The target was Omega-protein from the Terrabacteria group, possibly a single domain of it. Its site comprised a helical stretch carrying R77, Q80, Q81, A83, L84 and K85, the loop and strand from A86 to V89, and a second patch where helical L109 and L110 lead into K111 and V112.

Target sequence: MATLVIVESPAKAKKIAGYLGQGYIVRASLGHVRDLPASKGEIPERYRQEPWAPLGVHPQTFTPIYVVPAAKRQPVRELQQLALKADAVLFASDMDREGEAISYHLSRLLKVDQPVRLVFTEITREALQEALRNTRPLDLRLVAAQEARRVIDRLVGYRVSPLLWTSVGGKLSAGRVQSAALMLLASREMARMKFRAATF

The binder was a 117-residue nanobody, numbered sequentially along its chain.

Starting sequence: EVQLVESGGGLVQPGGSLRLSCAASGGTSSIYAIGWFRQAPGKEREFVAAIRRDDGVTAYADSVKGRFTISADNSKNTAYLQMNSLKPEDTAVYYCAKIDSGRASDWGQGTLVTVSS

This is the structural model for those sequences.
Amino acid sequence: MATLVIVESPAKAKKIAGYLGQGYIVRASLGHVRDLPASKGEIPERYRQEPWAPLGVHPQTFTPIYVVPAAKRQPVRELQQLALKADAVLFASDMDREGEAISYHLSRLLKVDQPVRLVFTEITREALQEALRNTRPLDLRLVAAQEARRVIDRLVGYRVSPLLWTSVGGKLSAGRVQSAALMLLASREMARMKFRAATF
Amino acid sequence: EVQLVESGGGLVQPGGSLRLSCAASGGTSSIYAIGWFRQAPGKEREFVAAIRRDDGVTAYADSVKGRFTISADNSKNTAYLQMNSLKPEDTAVYYCAKIDSGRASDWGQGTLVTVSS
């Protein structure tokens, strides 16, 4: 069988496939494959009765609900089918916080327990061969950093748009979404945003 | 520890059909996907089909696509391989295995399928 290599873009996939040759299948993820729910319809059934479910983040643990957006379902399904037939999977997203998070989410969707990163600074035959010899595991610190940023952005957005919550038809005030911990976190993040805006 | 047991093999004429079963027991909650593989005499074991248990995503070898259908019944911890339009080239011992991202393990003992006139 073949090794599946997942990169961020089709252009990179085509270039890398040309250099790796036989024994490799190179495909693009097309950016992020999981995110917090964007609407009530995206919330998984097991969470729909929770008063915090529209937020998508657990109010005490700050554990996010991740879902595959509708636009990514077919690309993800195709990658899952390829991974079922592959001898190995390598995660070759860019060397930054967002690329590490993409690799993490794909590893969960493909059920790869110990994901292996293929990391290179340029797309040349020599650099790819060196990268194949010197693979590394996921950097969980980068994954956690990206997750924290996404959670904070959601908490801030939720507070900034209370009229949007009522216009979407949710009963957020009636459902008692604001736990003490959530309200405290949102207040701290709003104070940090006001400080940052003043220093720019 | 997962245990897999295949059944349903036998002798069938070309163009005929068979349905194979793969019953799982033991630590079945750890099974992400179940796959079918086959080994003809004198050849290497090859991938046939696989199915993910949680969402039903399937994959097929090109040689069987359109003729074979894999399915699962999670309430019975069993995967099925429906083999239609069988050819003499499909003659092999069929194995099921647990699959974790391209790694097959916990192999069954196999069931013989013979397609012969």

At the start, the binder's CDR2 residues R52, V57, T58 and A59 lay along the target's Q80–K85 stretch, with framework F47 against target K85. Y32 in CDR1 reached target L110 and K111. All structures here were predicted, and every binding outcome was computed from them rather than measured.

## Variant 1: V57→S

V57→S was predicted to be very harmful. This CDR2 valine had rested against target Q80 and Q81, and with serine the binder could not be placed reliably. The smaller, polar side chain probably covered the glutamines' aliphatic stems less well.

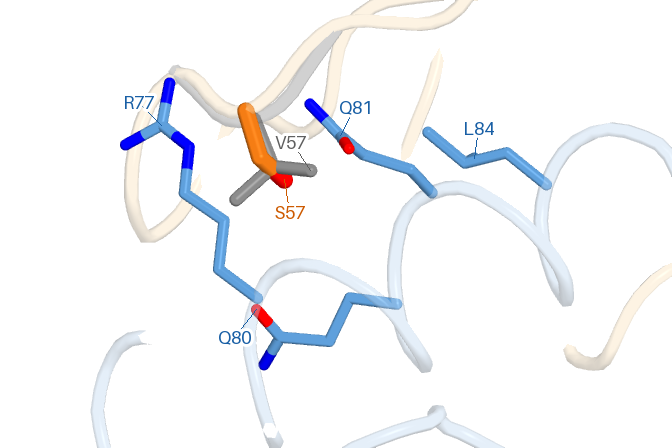
V57→S overlaid on the earlier pose near target R77, Q80, Q81 and L84, with the old side chain gray, the new one orange and target residues blue. In every panel, a dashed line is a polar contact in that particular model; some don't hold up in repeat predictions, and the text doesn't count them.

## Variant 2: Y32→D + A50→L

With Y32→D + A50→L, the modelled interaction became much weaker. Y32 had hydrogen-bonded to the target's L110 backbone and leaned on K111, while A50 in CDR2 only grazed target L84. No dependable complex emerged, so losing the ring could not be separated from adding bulk at position 50.

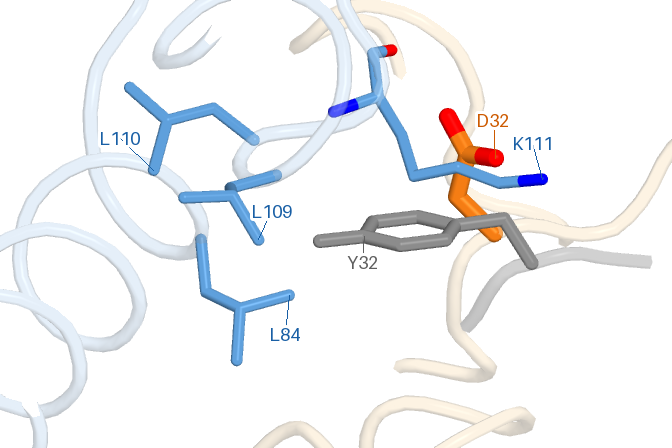
Y32→D overlaid on the earlier pose near target L84, L109, L110 and K111.

## Variant 3: I99→A

I99→A was predicted to be helpful. Both isoleucine and alanine at this CDR3 position only brushed target L84, but the binder's S101 gained contact with target A83. Trimming the side chain may have let the loop settle closer. This variant became the best design so far.

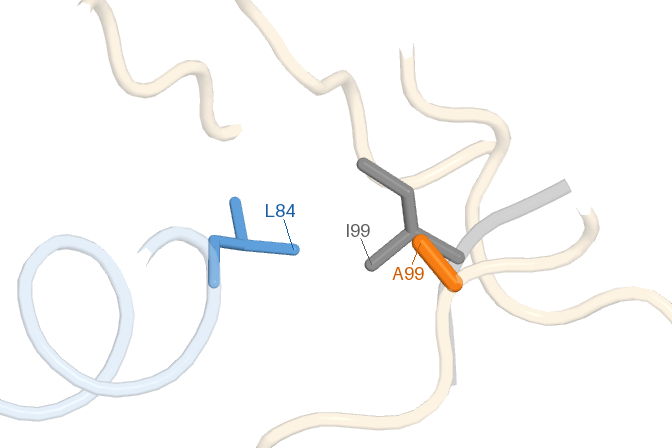
I99→A beside target L84.

## Variant 4: V57→Y

V57→Y greatly weakened the modelled interaction. Valine's fit against target Q80 and Q81 gave way to an uncertain pose. Since both serine and tyrosine fared badly, the position seemed to need a compact, nonpolar shape.

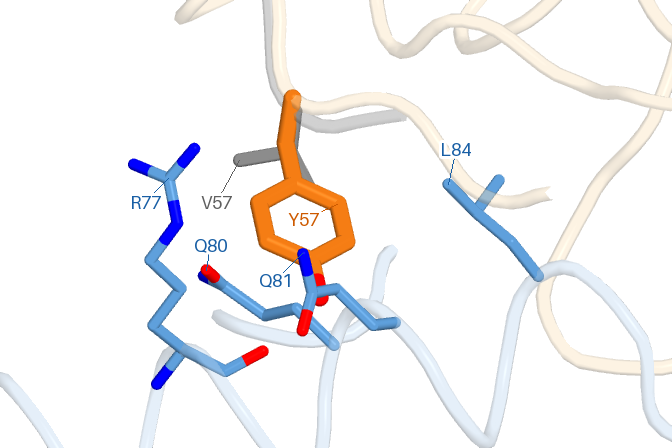
V57→Y overlaid on the earlier pose near target R77, Q80, Q81 and L84.

## Variant 5: G102→N

The prediction for G102→N was strongly harmful. G102 in CDR3 had formed a backbone-to-backbone hydrogen bond with target A83, and the variant had no trustworthy placement. Glycine allows close approach and unusual backbone angles, either of which that bond may have required.

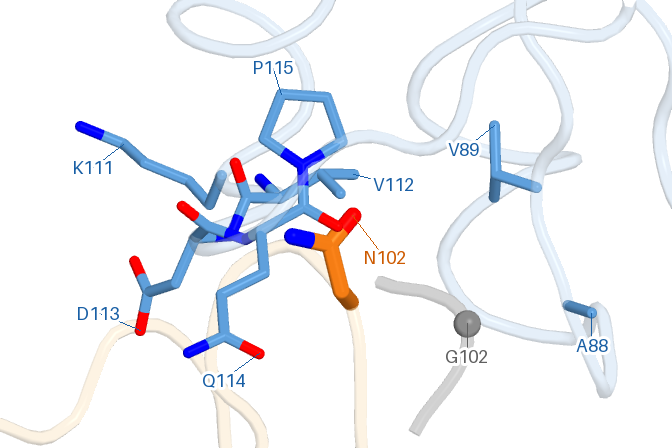
G102→N overlaid on the earlier pose near target A88, V89 and K111–P115.

## Variant 6: Y32→W + D54→Y

Y32→W + D54→Y left the modelled interaction far weaker. Both binder residues had engaged target K111, Y32 by lying against it and D54 in CDR2 through a salt bridge. The swaps enlarged the ring and removed the negative charge, but without a credible pose neither could be singled out.

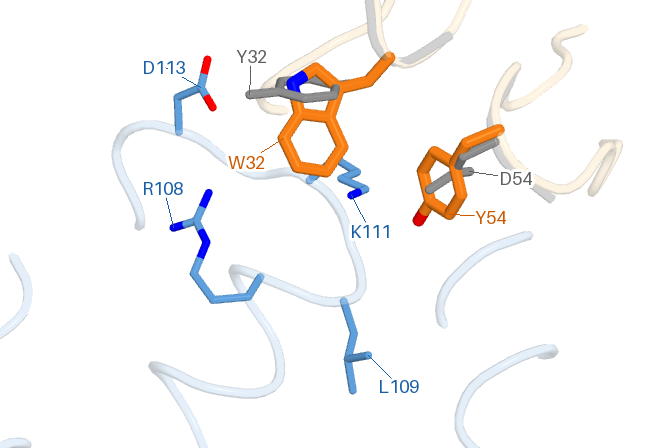
Y32→W + D54→Y overlaid on the earlier pose near target R108, L109, K111 and D113.

## Variant 7: T58→S + G102→S

T58→S + G102→S was predicted to do considerable harm. The backbones of these binder residues had hydrogen-bonded to target Q81 and A83, respectively. Serine could in principle keep both bonds, yet the complex became uncertain, and this pair alone did not show which swap mattered.

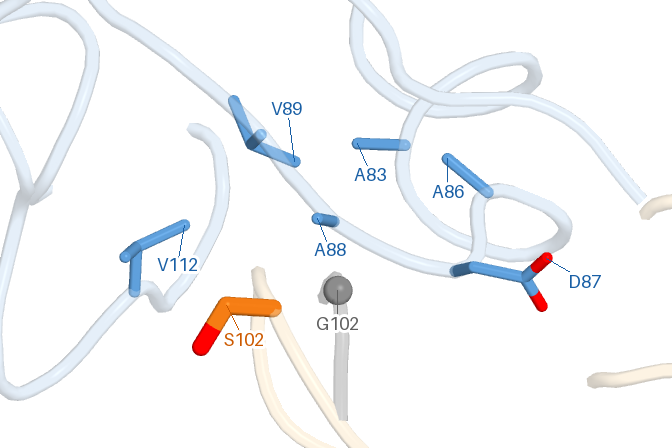
G102→S overlaid on the earlier pose near target A83, A86–V89 and V112.

## Variant 8: T58→N + A59→W

The modelled interaction weakened sharply with T58→N + A59→W. The binder's A59 had sat against target Q81 and L84, next to the backbone bond from T58 to Q81. No reliable pose remained. Tryptophan plausibly overfilled an alanine-sized space, though asparagine may also have contributed.

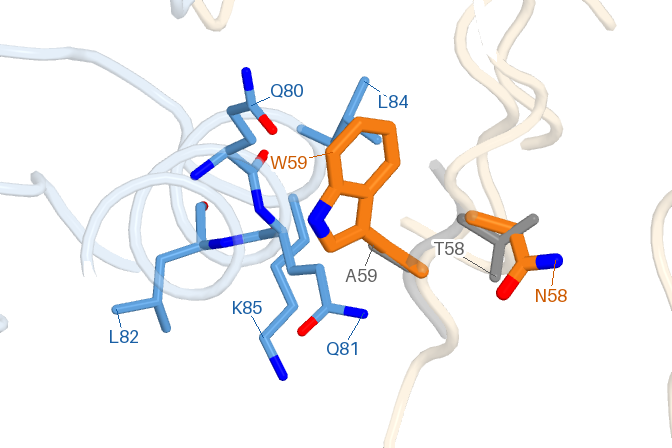
T58→N + A59→W overlaid on the earlier pose near target Q80, Q81, L82, L84 and K85.

## Variant 9: G102→S

G102→S alone was predicted to be very harmful. Where glycine had bonded to the target's A83 backbone, even this small side chain left the docking unresolved. The swap was therefore sufficient to account for variant 7, leaving the effect of T58→S unknown.

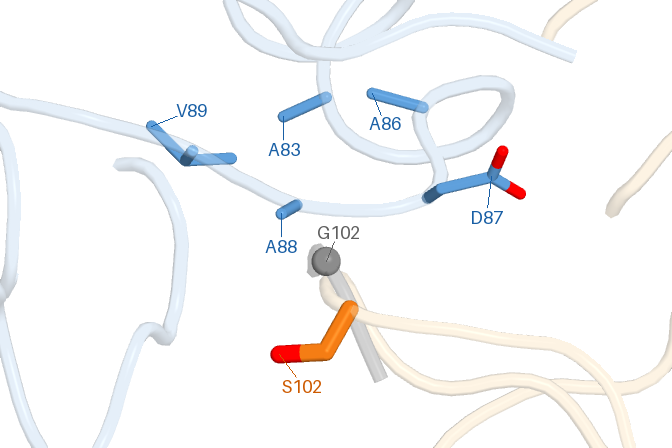
G102→S near target A83 and A86–V89.

## Variant 10: A50→L

A50→L made the modelled interaction much weaker. In the best design so far, A50 sat snugly against target L84, and leucine yielded no convincing complex. Although leucines often pair well, there was probably too little room here, which may also have affected variant 2.

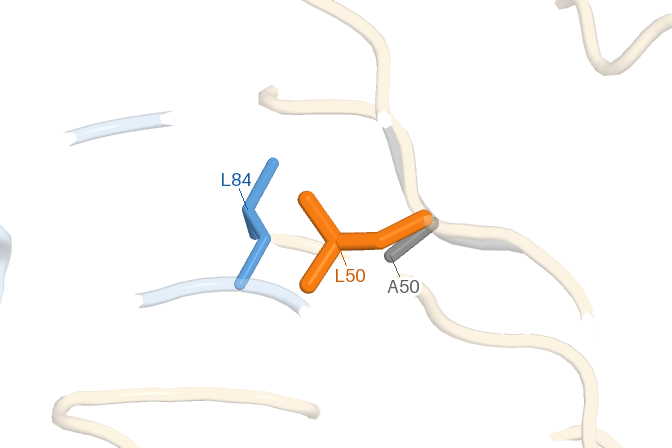
A50→L overlaid on the earlier pose beside target L84.

## Variant 11: S101→G

With S101→G, the modelled interaction got stronger. Serine had touched target A83 and L110 and hydrogen-bonded to the L110 backbone, whereas glycine only skimmed A83, V89 and L110–V112. These contacts did not explain the gain, though a more flexible CDR3 might have fitted better. The swap was carried forward with I99→A.

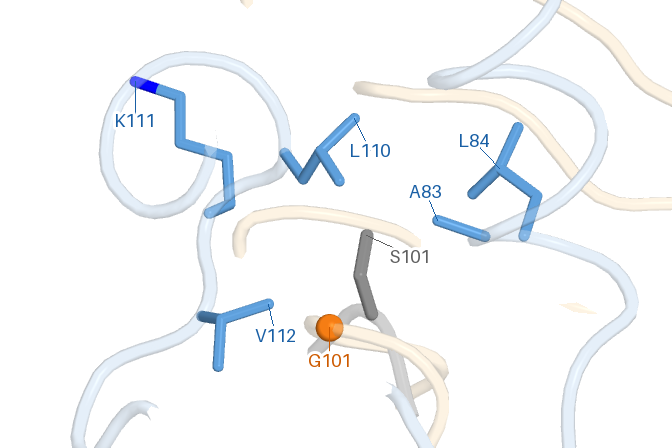
S101→G near target A83, L84, L110, K111 and V112.

## Variant 12: R52→T + T58→V

R52→T + T58→V was predicted to be very helpful. In CDR2, R52 had contacted target Q80 and L84 and bonded to the L109 backbone, but it also held a positive charge near target K111. T52 merely grazed L84, and V58 preserved the backbone bond to target Q81.

Meanwhile, the binder's Y32 gained hydrogen bonds to target Q80 and the L109 backbone, along with contact to L110. Removing arginine may have eased repulsion and made room for the tyrosine, although neither swap was tested alone. Both joined the best design so far.

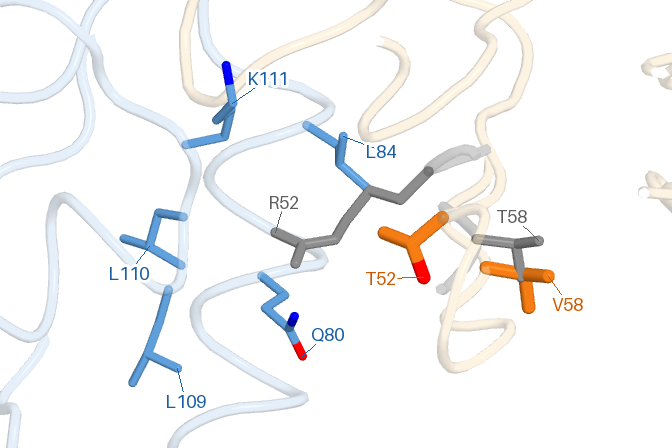
R52→T + T58→V, with target Q80, L84, L109, L110 and K111 drawn.

## Variant 13: V57→Q

After V57→Q, the modelled interaction was far weaker. Valine had nestled against target R77, Q80 and Q81, while glutamine kept R77 and hydrogen-bonded to Q80. The binder's Y32 lost its bonds to target Q80 and L109 and its contact with L110, meeting L84 instead, and framework F37 reached target M1. The binder appeared to have shifted, again suggesting that valine's compact shape helped seat it.

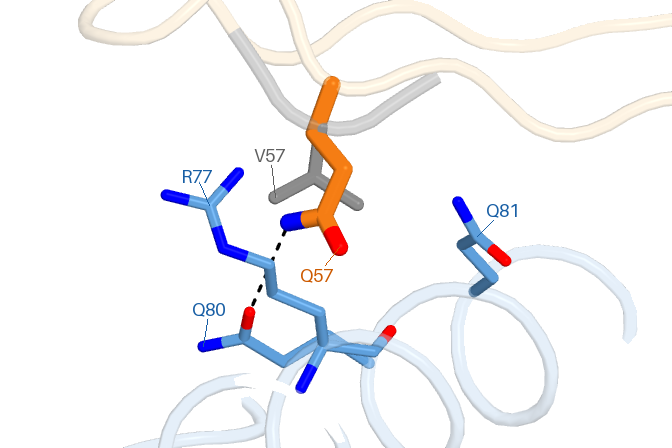
V57→Q beside target R77, Q80 and Q81.

## Variant 14: A50→T + V58→Q

A50→T + V58→Q came out as highly harmful in the prediction. T50 still met target L84, and Q58 retained the backbone bond to Q81. However, the binder's Y32 again traded its interactions with target Q80, L109 and L110 for contact with L84. Extra bulk at position 50 would fit the A50→L result, but the pairing left the cause open.

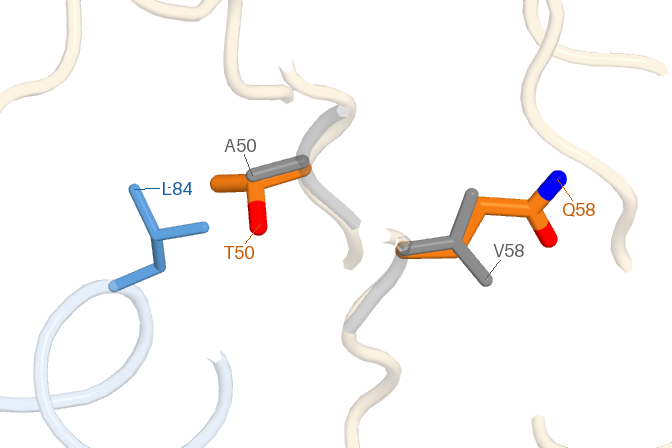
A50→T + V58→Q, with target L84 drawn.

## Variant 15: G102→R

G102→R was predicted to be severely harmful. As with asparagine and serine, replacing the glycine that bonded to target A83 left no dependable pose. With side chains this different faring alike, having any side chain there was the likely problem.

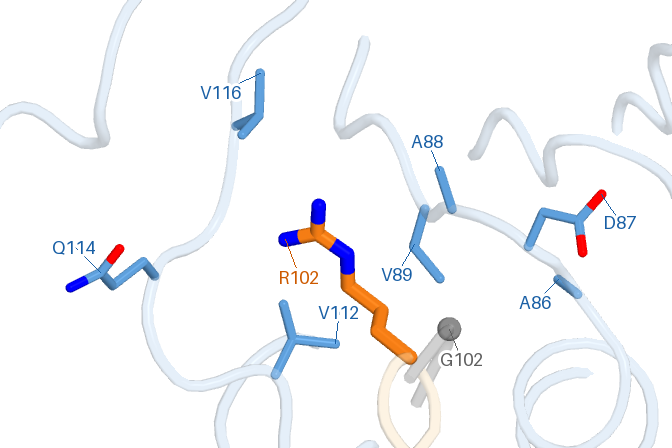
G102→R overlaid on the earlier pose near target A86–V89, V112, Q114 and V116.

## The final design

Variant 12 was the best overall, carrying R52→T + T58→V + I99→A + S101→G. Its interface was confidently modelled, and its predicted interaction was far stronger than that of the starting design.

Final sequence: EVQLVESGGGLVQPGGSLRLSCAASGGTSSIYAIGWFRQAPGKEREFVAAITRDDGVVAYADSVKGRFTISADNSKNTAYLQMNSLKPEDTAVYYCAKADGGRASDWGQGTLVTVSS

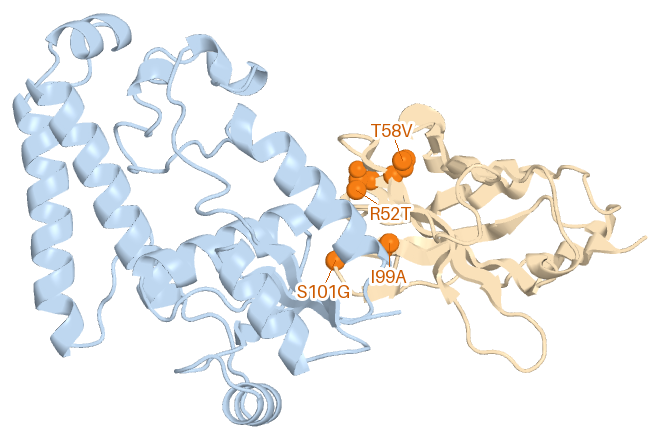
The whole final complex, with the target pale blue, the binder pale orange and side chains differing from the start as orange spheres.

## What this target wants

The predictions favored a close fit built from small side chains and backbone hydrogen bonds. Along the target helix, that meant valine at binder position 57 against R77, Q80 and Q81, alanine at 50 against L84, and alanine at 59 against Q81 and K85. The binder's F47 also lay against target K85, D55 bonded to Q80, and the backbones of V58 and Y60 bonded to Q81 and K85, respectively.

In CDR3, they favored alanine at 99 and glycines at 101 and 102. The final G101 bonded backbone to backbone with target L110 and K111, and G102 did so with A83. Tyrosine at binder position 32 linked target Q80 to the L109–K111 patch, an arrangement that appeared when threonine at 52 and valine at 58 arrived together.

The predictions argued against a side chain at binder position 102, against serine, tyrosine or glutamine at 57, and against leucine at 50. Paired swaps gave more tentative reasons to avoid bulk at 59, replacing Y32 or D54, and placing a long positive side chain at 52 near target K111.